The target is the ATP-binding protein of an ABC transporter from Bacilli, or possibly one domain of it. Its site is a mostly helical, hydrophobic surface with several positively charged side chains.

Target sequence: MDIPLFPEQPGQVSNGARWHARLAILLSAPLNWLPPSMIEKILSRLTRSYPSASKEQVQVIRDAVCTVSKRCRSQEGCLRRSLAVVVATWLKRRSVSWCTGYALEPFRAHAWVELNGVPVGEPDEISLYSKVISVPNFGEEIAEKYGE

Starting minibinder, 94 residues: MSLRDLSPEQLRRLRRRVYRHGRAGSPFARRLFDDADDMSPEELFRAWFIERMVDEFAALQGLDEEEVAEAAEEFLDELDEEELRELFEAFMDN

This is the structural model for those sequences.
């Protein structure tokens, strides 16, 4: 079974948020063509530069991305969506973790974002996935280093 | 691989896009138009990318042109030569 997509909520996404999401989608789009190791390297630079975003901020960004892009809303678009969310968060001088993983029976690959180890905007079925790549964000790194 | 290794056809396509987007009214557009023949392929692509982002967002509002240009430039600065070449190829296909 495919992971369900969040329907857009048009009354909650401002015009400013929509245009911010379009910029992030445009900037992040070519990342989809790169090998996973190169994506990981680039995102590691982006996520270490700024403190962690709030869950609410990431959710607003994710909603805006899904509002303006049918491809990012779609089942096939999880990679595109997750990359756009990371770049959009970076544009706001904040960071979010980026993750990829797989589930079995049947085999399914997925990409998503997390804060403090918690997926943002994913259905409960995300618990079936085993992570392969996890790119931490600055806030998580700082908390671990200085006194967790 | 870098933008130094563009084929003559790829370079011609880049130059046509640069001249099409090199419009009066912004510092990037004026400099791009006046200096294009002296620019390396990397400089040309970087300038074109930034101007396209400015054009895409200035007409639609939300951020001023300078903020958009800075964001685009900062994004490009995160890429190494190979990554920048891959970015170029992605945009030429779209």
């Amino acid at each position: 079974m495919d992971i369900p997509l969040f329907p857009e909520q048009p009354g909650q996404v401002s015009n400013g948020a929509r245009w911010h999401a379009r910029l992030a989608i445009l900037l992040s789009a070519p990342l989809n063509w790169l090998p996973p190791s190169m994506i990981e390297k680039i995102l590691s630079r982006l996520t270490r530069s700024y403190p962690s975003a709030s869950k609410e901020q990431v959710q607003v960004i994710r909603d805006a991305v899904c509002t303006v892009s049918k491809r990012c809303r779609s089942q096939e678009g999880c990679l595109r969506r997750s990359l756009a969310v990371v770049v959009a968060t970076w544009l706001k001088r904040r960071s979010v973790s980026w993750c990829t993983g797989y589930a079995l029976e049947p085999f399914r690959a997925h990409a998503w974002v997390e804060l403090n180890g918690v997926p943002v905007g994913e259905p409960d079925e995300i618990s079936l996935y085993s992570k392969v790549i996890s790119v931490p964000n600055f806030g998580e790194e700082i908390a671990e280093k200085y006194g967790e | 691989m870098s933008l130094r290794d563009l084929s003559p056809e790829q370079l011609r396509r880049l130059r046509r896009r640069v001249y099409r987007h090199g419009r009066a009214g912004s510092p990037f557009a004026r400099r791009l138009f006046d200096d294009a023949d002296d620019m390396s392929p990397e400089e040309l692509f970087r300038a074109w990318f930034i101007e396209r982002m400015v054009d895409e967002f200035a007409a639609l509002q939300g951020l001023d042109e300078e903020e958009v240009a800075e964001a685009a430039e900062e994004f490009l600065d995160e890429l190494d030569e190979e990554e920048l070449r891959e970015l170029f190829e992605a945009f030429m296909d779209n």

Binder helix 3 lies against target Leu23, Leu26 and Leu27, helix 4 against target Leu46 and Trp90, and helix 5 against target Pro30, Trp33, Met38 and Ile42. All structures and outcomes here are predicted, not measured, and real binding may differ. Each round mutates the working design, the best binder so far, which is initially the starting sequence.

Round 1 is Leu60→Met + Glu78→Lys + Glu82→Arg. The original residues touch target Trp19, Leu46 and Met38 respectively, and Glu78 shares a backbone hydrogen bond with target Arg45. The variant's predicted affinity trails that of the working design. No reliable pose emerges, but two new positive charges may be unwelcome near target Lys41 and Arg45.

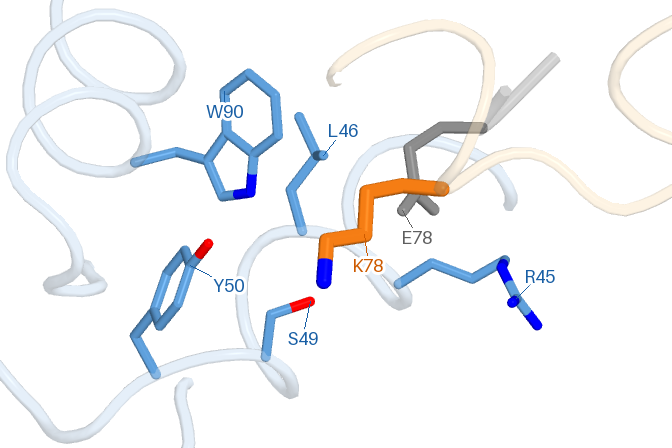
Glu78→Lys, with the old side chain gray, the new one orange, and target residues including Arg45 and Leu46 blue. Throughout, dashed lines are the polar contacts of just the one model drawn; a bond that most other predictions lack is treated as absent in the text.

Round 2 is Glu78→Asp + Asp80→Ala + Glu83→Asp + Phe91→Tyr. Asp80 and Glu83 form salt bridges with target Lys41 and Arg45, while Glu78 and Phe91 meet target Leu46 and Pro30. The change seems to hurt predicted binding badly. The new contacts are uncertain, though removing one acid and shortening two could break the charge pairing.

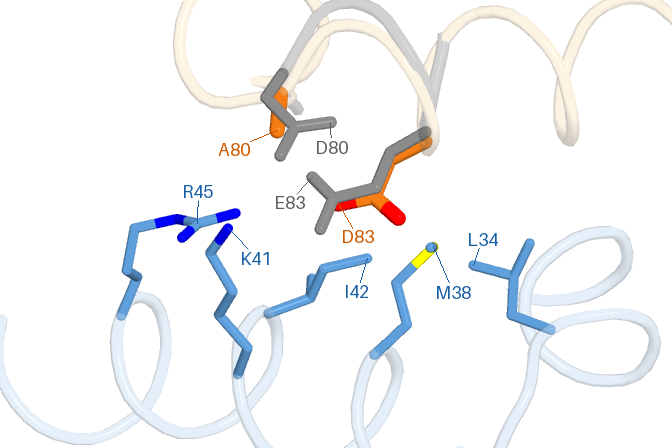
Glu83→Asp and Asp80→Ala, overlaid on the earlier pose near target Lys41 and Arg45.

Round 3, Met53→Val + Leu60→Trp + Ala90→Tyr, alters contacts with target Leu26 and Leu27, Trp19, and Trp33, in that order. With these mutations, the complex is expected to form less readily. Its geometry is unresolved; perhaps the two added aromatic side chains crowd the target's tryptophans.

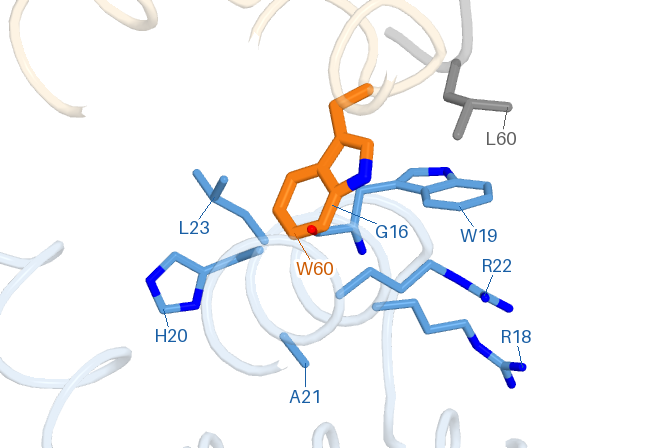
Leu60→Trp, overlaid on the earlier pose near target Trp19 and Arg22.

Round 4 is Leu60→Ile + Phe75→Leu + Glu78→Trp + Glu82→Met. Phe75 lies against target Leu27 and Trp90, and the others meet target Trp19, Arg45, Leu46 and Met38. The computed verdict is a loss. Without a dependable structure, no single mutation can be blamed.

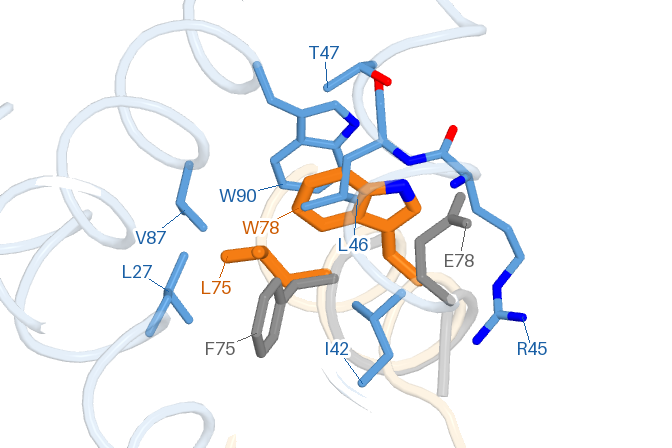
Glu78→Trp and Phe75→Leu, overlaid on the earlier pose near target Leu27, Arg45 and Trp90.

Round 5 is Phe57→Trp + Glu74→Asp + Glu78→Trp. Phe57 rests on target Arg22 and Leu23, Glu74 pairs with target Arg93, and Glu78 meets target Arg45 and Leu46. There is reason to expect much weaker binding. The variant cannot be placed reliably, but aspartate, one carbon shorter than glutamate, might fall short of target Arg93.

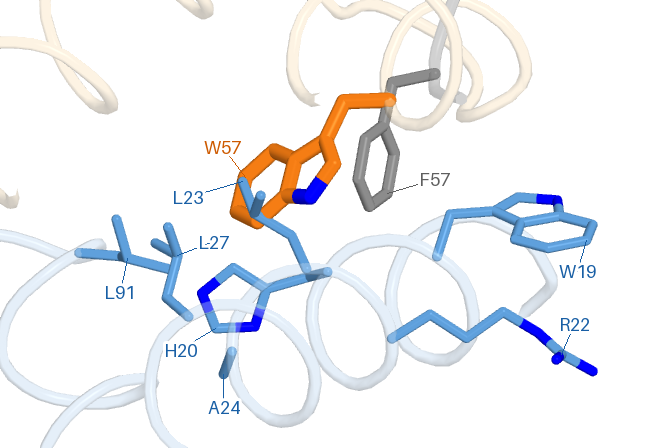
Phe57→Trp, overlaid on the earlier pose near target Arg22 and Leu23.

Round 6 is Leu79→Gln + Glu83→Met + Phe91→Tyr. Leu79 covers target Ile42, Glu83 pairs with target Arg45, and Phe91 touches target Pro30. The prediction flags an affinity loss. No clear arrangement emerges, although giving up both a hydrophobic contact and a salt bridge is a plausible cost.

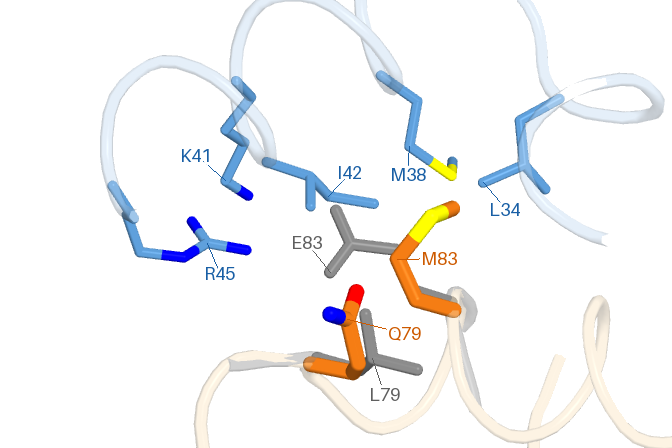
Glu83→Met and Leu79→Gln, overlaid on the earlier pose near target Ile42 and Arg45.

Round 7 is Met53→Ile + Glu56→Ala + Leu60→Ile + Gly62→Asp. Met53 and Glu56 share target Leu26, Leu60 meets target Trp19, and Gly62 has no consistent partner. Predicted affinity falls far below that of the working design. The pose is uncertain; alanine may leave target Leu26 less covered, or the binder's loop may need glycine's flexibility.

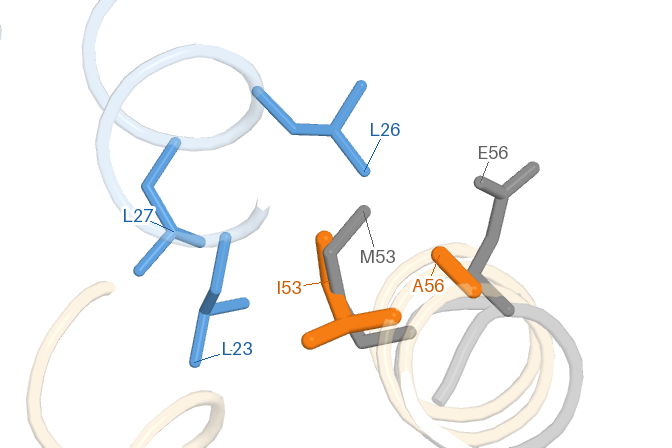
Met53→Ile and Glu56→Ala, overlaid on the earlier pose near target Leu23, Leu26 and Leu27.

Round 8 is Phe75→Trp + Phe91→Leu + Asp93→Asn. Phe75 contacts target Leu27 and Trp90, Phe91 contacts target Pro30, and Asp93 makes no lasting contact. The change seems to hurt modelled binding. Tryptophan could be too bulky at position 75, but there is no trustworthy pose to check.

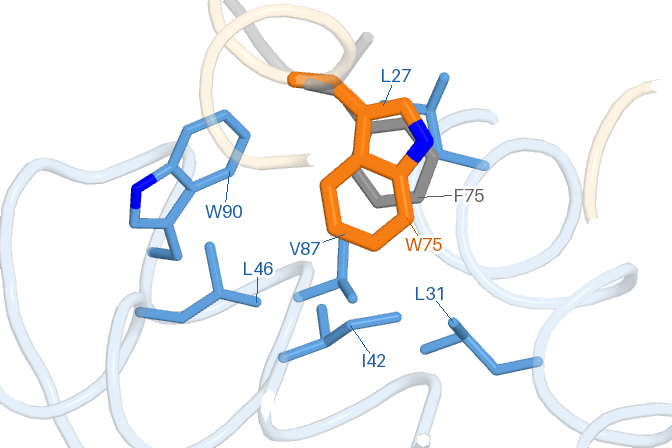
Phe75→Trp among target Leu27, Leu31, Val87 and Trp90.

Round 9 is Glu67→Asp + Ala71→Gln + Glu78→Asn. Glu67 has no regular partner, Ala71 grazes target Trp90 and Leu91, and Glu78 meets target Arg45 and Leu46. The mutated binder is predicted to form its complex far less readily. Its placement is unclear, though a longer, polar residue at 71 may suit those hydrophobic neighbours poorly.

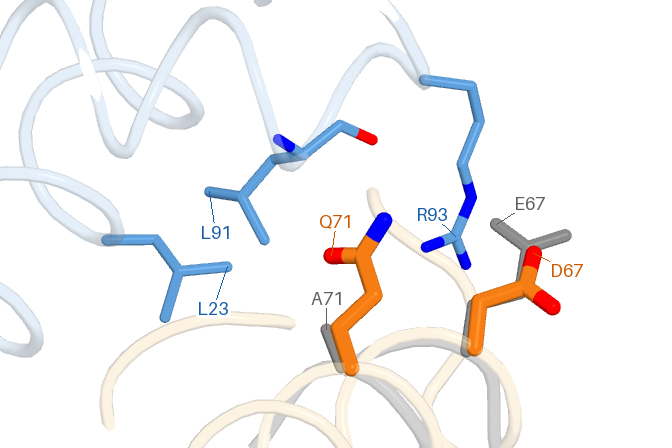
Ala71→Gln and Glu67→Asp, overlaid on the earlier pose near target Leu23, Leu91 and Arg93.

Round 10 is Phe49→Ala + Gln61→Met + Glu74→Gly + Glu82→Leu. Phe49 touches target Leu27, Gln61 brushes target Trp19, Glu74 engages target Trp90 and Arg93, and Glu82 meets target Met38. The predicted verdict is a loss. New contacts cannot be assigned, but alanine removes a ring, and glycine removes a charge and may loosen helix 4.

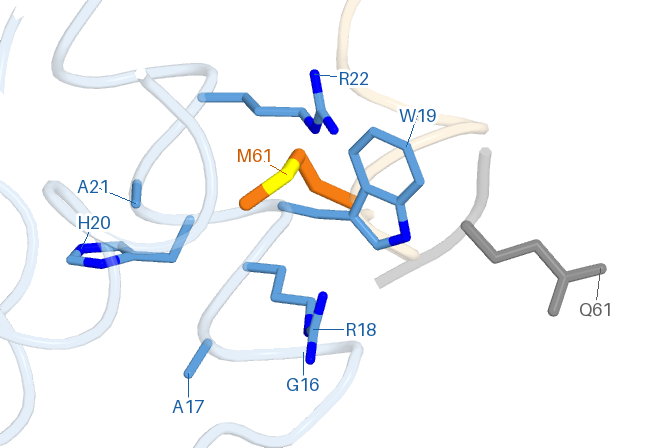
Gln61→Met, overlaid on the earlier pose near target Trp19 and Arg22.

Round 11 is Leu60→Val + Phe75→Val + Glu83→Tyr + Ala90→Tyr. Between them, the original residues reach target Trp19, Leu27, Trp33, Arg45 and Trp90, among others. Binding is expected to be much weaker. No settled pose explains this; the valines may underfill their spaces, and tyrosine cannot keep the salt bridge to target Arg45.

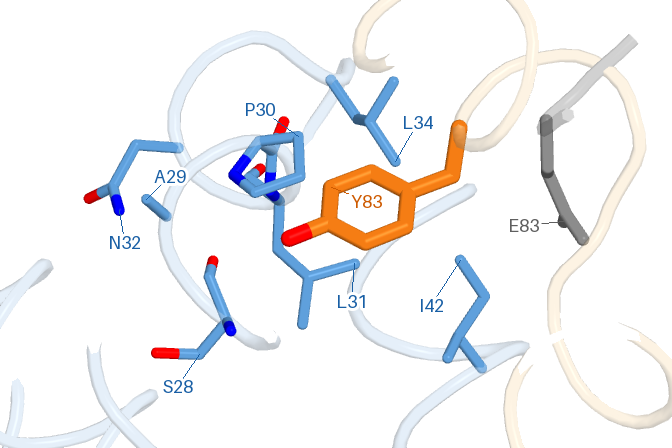
Glu83→Tyr, overlaid on the earlier pose near target Pro30, Leu31 and Ile42.

Round 12 is Phe49→Trp + Glu74→Arg + Phe75→Val. Both phenylalanines touch target Leu27, and Glu74 pairs with target Arg93. The calculation flags a drop in affinity. The structure is uncertain, but an arginine facing target Arg93 would probably turn attraction into repulsion.

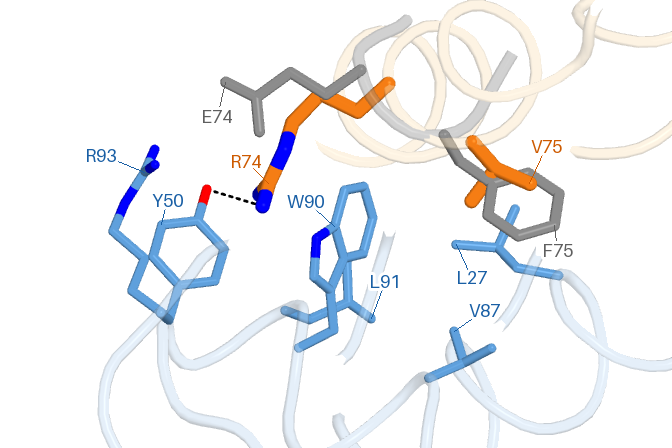
Glu74→Arg and Phe75→Val beside target Leu27, Trp90 and Arg93.

Round 13 is Glu74→Asp + Phe75→Gly + Leu79→Lys + Phe91→Tyr. Glu74 and Phe75 lean on target Trp90, Leu79 on target Ile42, and Phe91 on target Pro30. Computed affinity trails that of the working design by a wide margin. No firm pose results; glycine and lysine presumably strip hydrophobic surface from the middle of the interface.

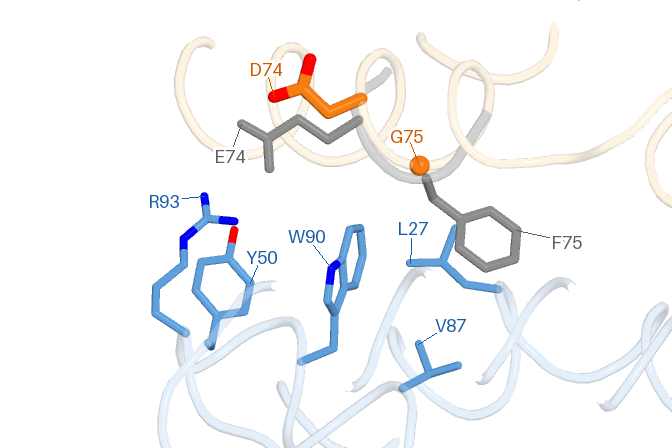
Phe75→Gly and Glu74→Asp, overlaid on the earlier pose near target Leu27, Trp90 and Arg93.

Round 14 is Met53→Leu + Glu56→Leu + Phe75→Tyr, at positions that together cover target Leu26, Leu27 and Trp90. The change seems to hurt predicted binding severely. Burying tyrosine's hydroxyl among nonpolar side chains could be costly, though the variant's contacts remain unknown.

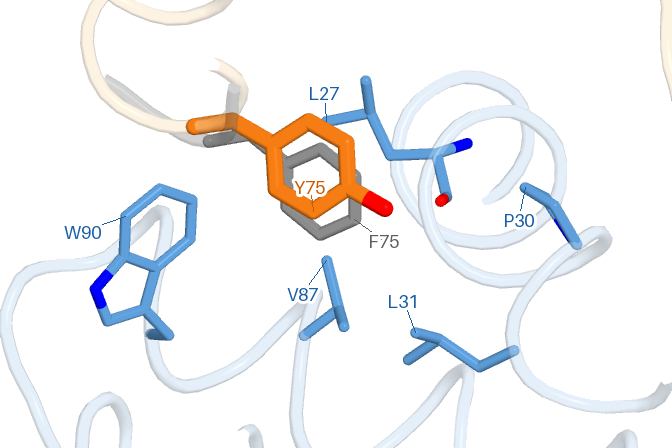
Phe75→Tyr, overlaid on the earlier pose near target Leu27, Leu31 and Trp90.

Round 15 applies Met53→Thr + Ala71→Val + Phe75→Leu to the working design, still the starting sequence. Met53 covers target Leu26 and Leu27, Ala71 grazes target Trp90 and Leu91, and Phe75 meets target Leu27 and Trp90. With these mutations, the complex is predicted to form far more readily, and the variant becomes the working design.

Thr53 keeps target Leu26, Val71 lightly touches target Leu27, Trp90 and Leu91, and Leu75 adds target Leu46 to its predecessor's partners. Elsewhere, binder Phe49 gains target Pro30, Gln61 settles against target Trp19, and Glu74 hydrogen-bonds to target Tyr50. Binder Asp80 loses its salt bridge to target Lys41, and Phe91 leaves target Pro30. Such scattered changes suggest that the whole binder reseats. Leu75 also appears in the round 4 loss, so its effect cannot be read apart from its companions.

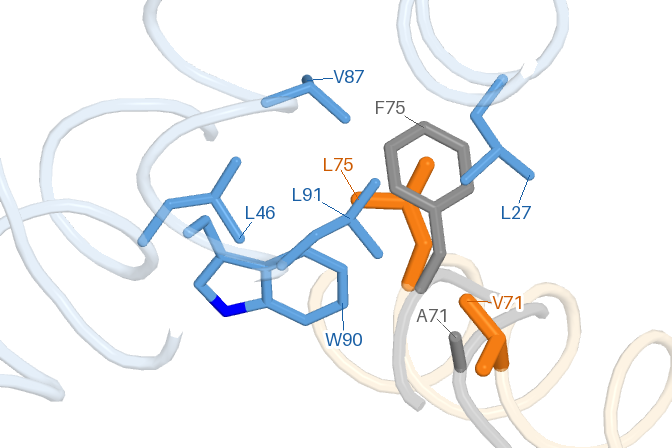
Phe75→Leu and Ala71→Val among target Leu27, Leu46, Trp90 and Leu91.

Round 16 is His21→Trp + Phe49→Ile + Phe57→Leu + Leu79→Trp. His21 has no stable target contact; Phe49 meets target Leu27 and Pro30, Phe57 target Trp19, Arg22 and Leu23, and Leu79 target Ile42. The computed verdict is a large loss, so the round 15 design stays. With no credible pose, lost coverage at 49 and excess bulk at 79 are only guesses.

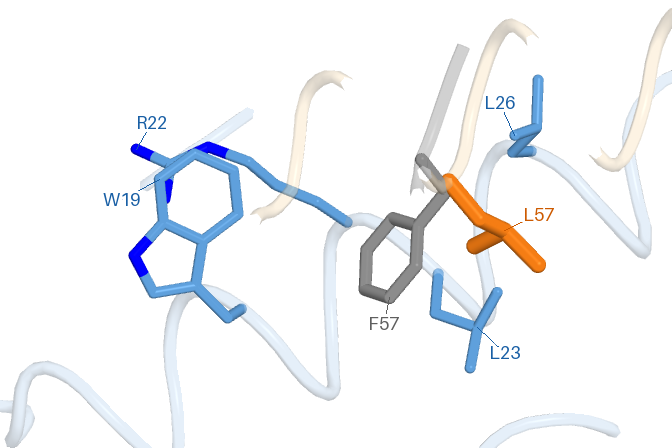
Phe57→Leu, overlaid on the earlier pose near target Trp19, Arg22 and Leu23.

Round 17 is Phe57→Leu + Leu75→Phe + Phe91→Met. Phe57 touches target Trp19, Arg22 and Leu23, Leu75 touches target Leu27, Leu46 and Trp90, and Phe91 now sits on target Trp33. There is reason to expect stronger binding, and all three mutations are carried forward.

Leu57 trades target Trp19 for Leu26, the restored Phe75 trades target Leu46 for Leu31, and Met91 lies on target Pro30. Binder Leu63 and Val68 now reach target Trp19, and Leu60 reaches target Arg22, while the contacts that binder Phe49, Gln61 and Glu74 gained in round 15 disappear. A smaller residue at 57 may let its neighbours close around target Trp19. The same mutation is part of the round 16 loss, however, so it is no guarantee.

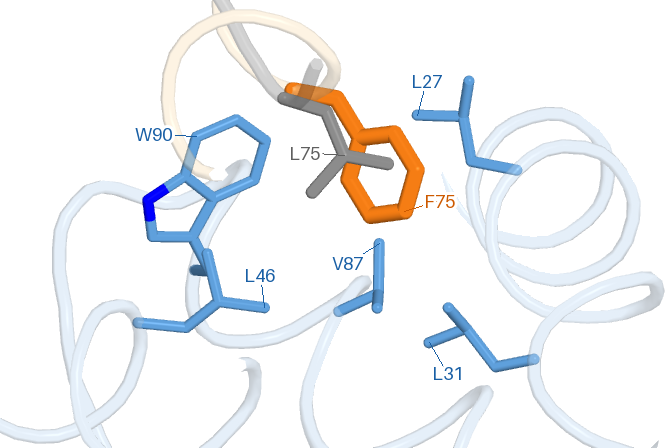
Leu75→Phe among target Leu27, Leu31, Leu46 and Trp90.

Round 18 is Arg13→Glu + Thr53→Gln + Asp55→Ala + Leu79→Phe. Thr53 touches target Leu26 and Leu79 touches target Ile42, while Arg13 and Asp55 have no persistent target partner. The prediction flags an affinity gain, and this variant becomes the working design.

Gln53 now lies against target Leu23 and Leu27, and Phe79 spans target Leu31 and Ile42. Binder Phe75 adds target Val87, and Glu78 packs against target Arg45. The new ring probably fills more of the hydrophobic patch, while glutamine may offer its methylene groups to the leucines. Glu13 and Ala55 still lack regular target contacts, so any contribution is likely indirect, perhaps through charge or helix stability.

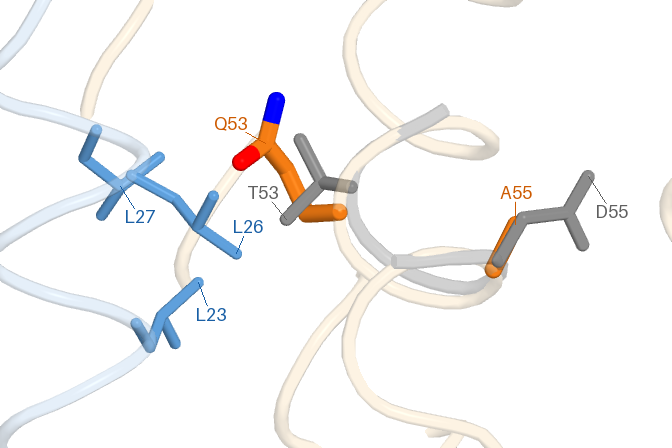
Thr53→Gln and Asp55→Ala, with target Leu23, Leu26 and Leu27.

The round 18 design is the best overall, predicted to bind far better than the start. It carries Arg13→Glu + Met53→Gln + Asp55→Ala + Phe57→Leu + Ala71→Val + Leu79→Phe + Phe91→Met, and its interface is modelled with confidence.

Final sequence: MSLRDLSPEQLRELRRRVYRHGRAGSPFARRLFDDADDMSPEELFRAWFIERQVAELAALQGLDEEEVAEVAEEFLDEFDEEELRELFEAMMDN

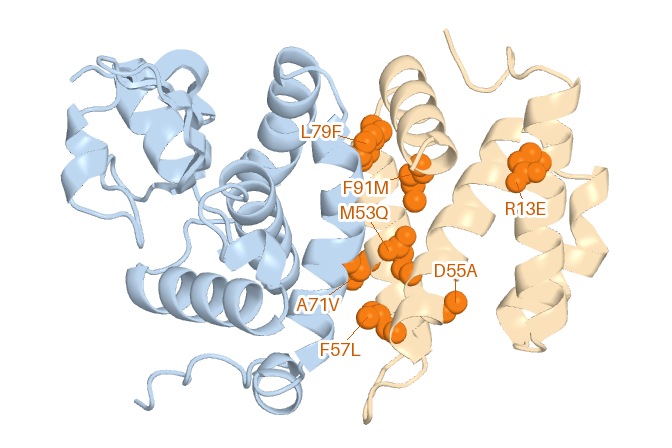
The final complex, with the target pale blue, the binder pale orange, and side chains that differ from the start as orange spheres.

Because every round combines mutations, the preferences at single positions are inferences. The predictions favor a hydrophobic centre on the binder: Phe75 against target Leu27, Leu31, Leu46, Val87 and Trp90, flanked by Phe79 on target Leu31 and Ile42 and a compact Val71 on target Trp90 and Leu91. Leucine can also serve at 75 and 79. Binder Phe49, Gln53, Glu56 and Leu57 cover target Leu23, Leu26 and Leu27, showing that polar side chains can supply packing too. At one end, binder Leu60, Leu63 and Val68 surround target Trp19; at the other, binder Leu87, Ala90 and Met91 cover target Pro30 and Trp33.

Around that centre, the predictions favor binder glutamates: Glu74 paired with target Arg93, and Glu78 and Glu83 at target Arg45. The salt bridge from binder Asp80 appears dispensable. They disfavor combinations that shorten, neutralize or reverse those glutamates, put polar residues at 71 or 79, replace Phe49 or Leu60, enlarge Ala90 to tyrosine, or give position 75 glycine, valine, tyrosine or tryptophan.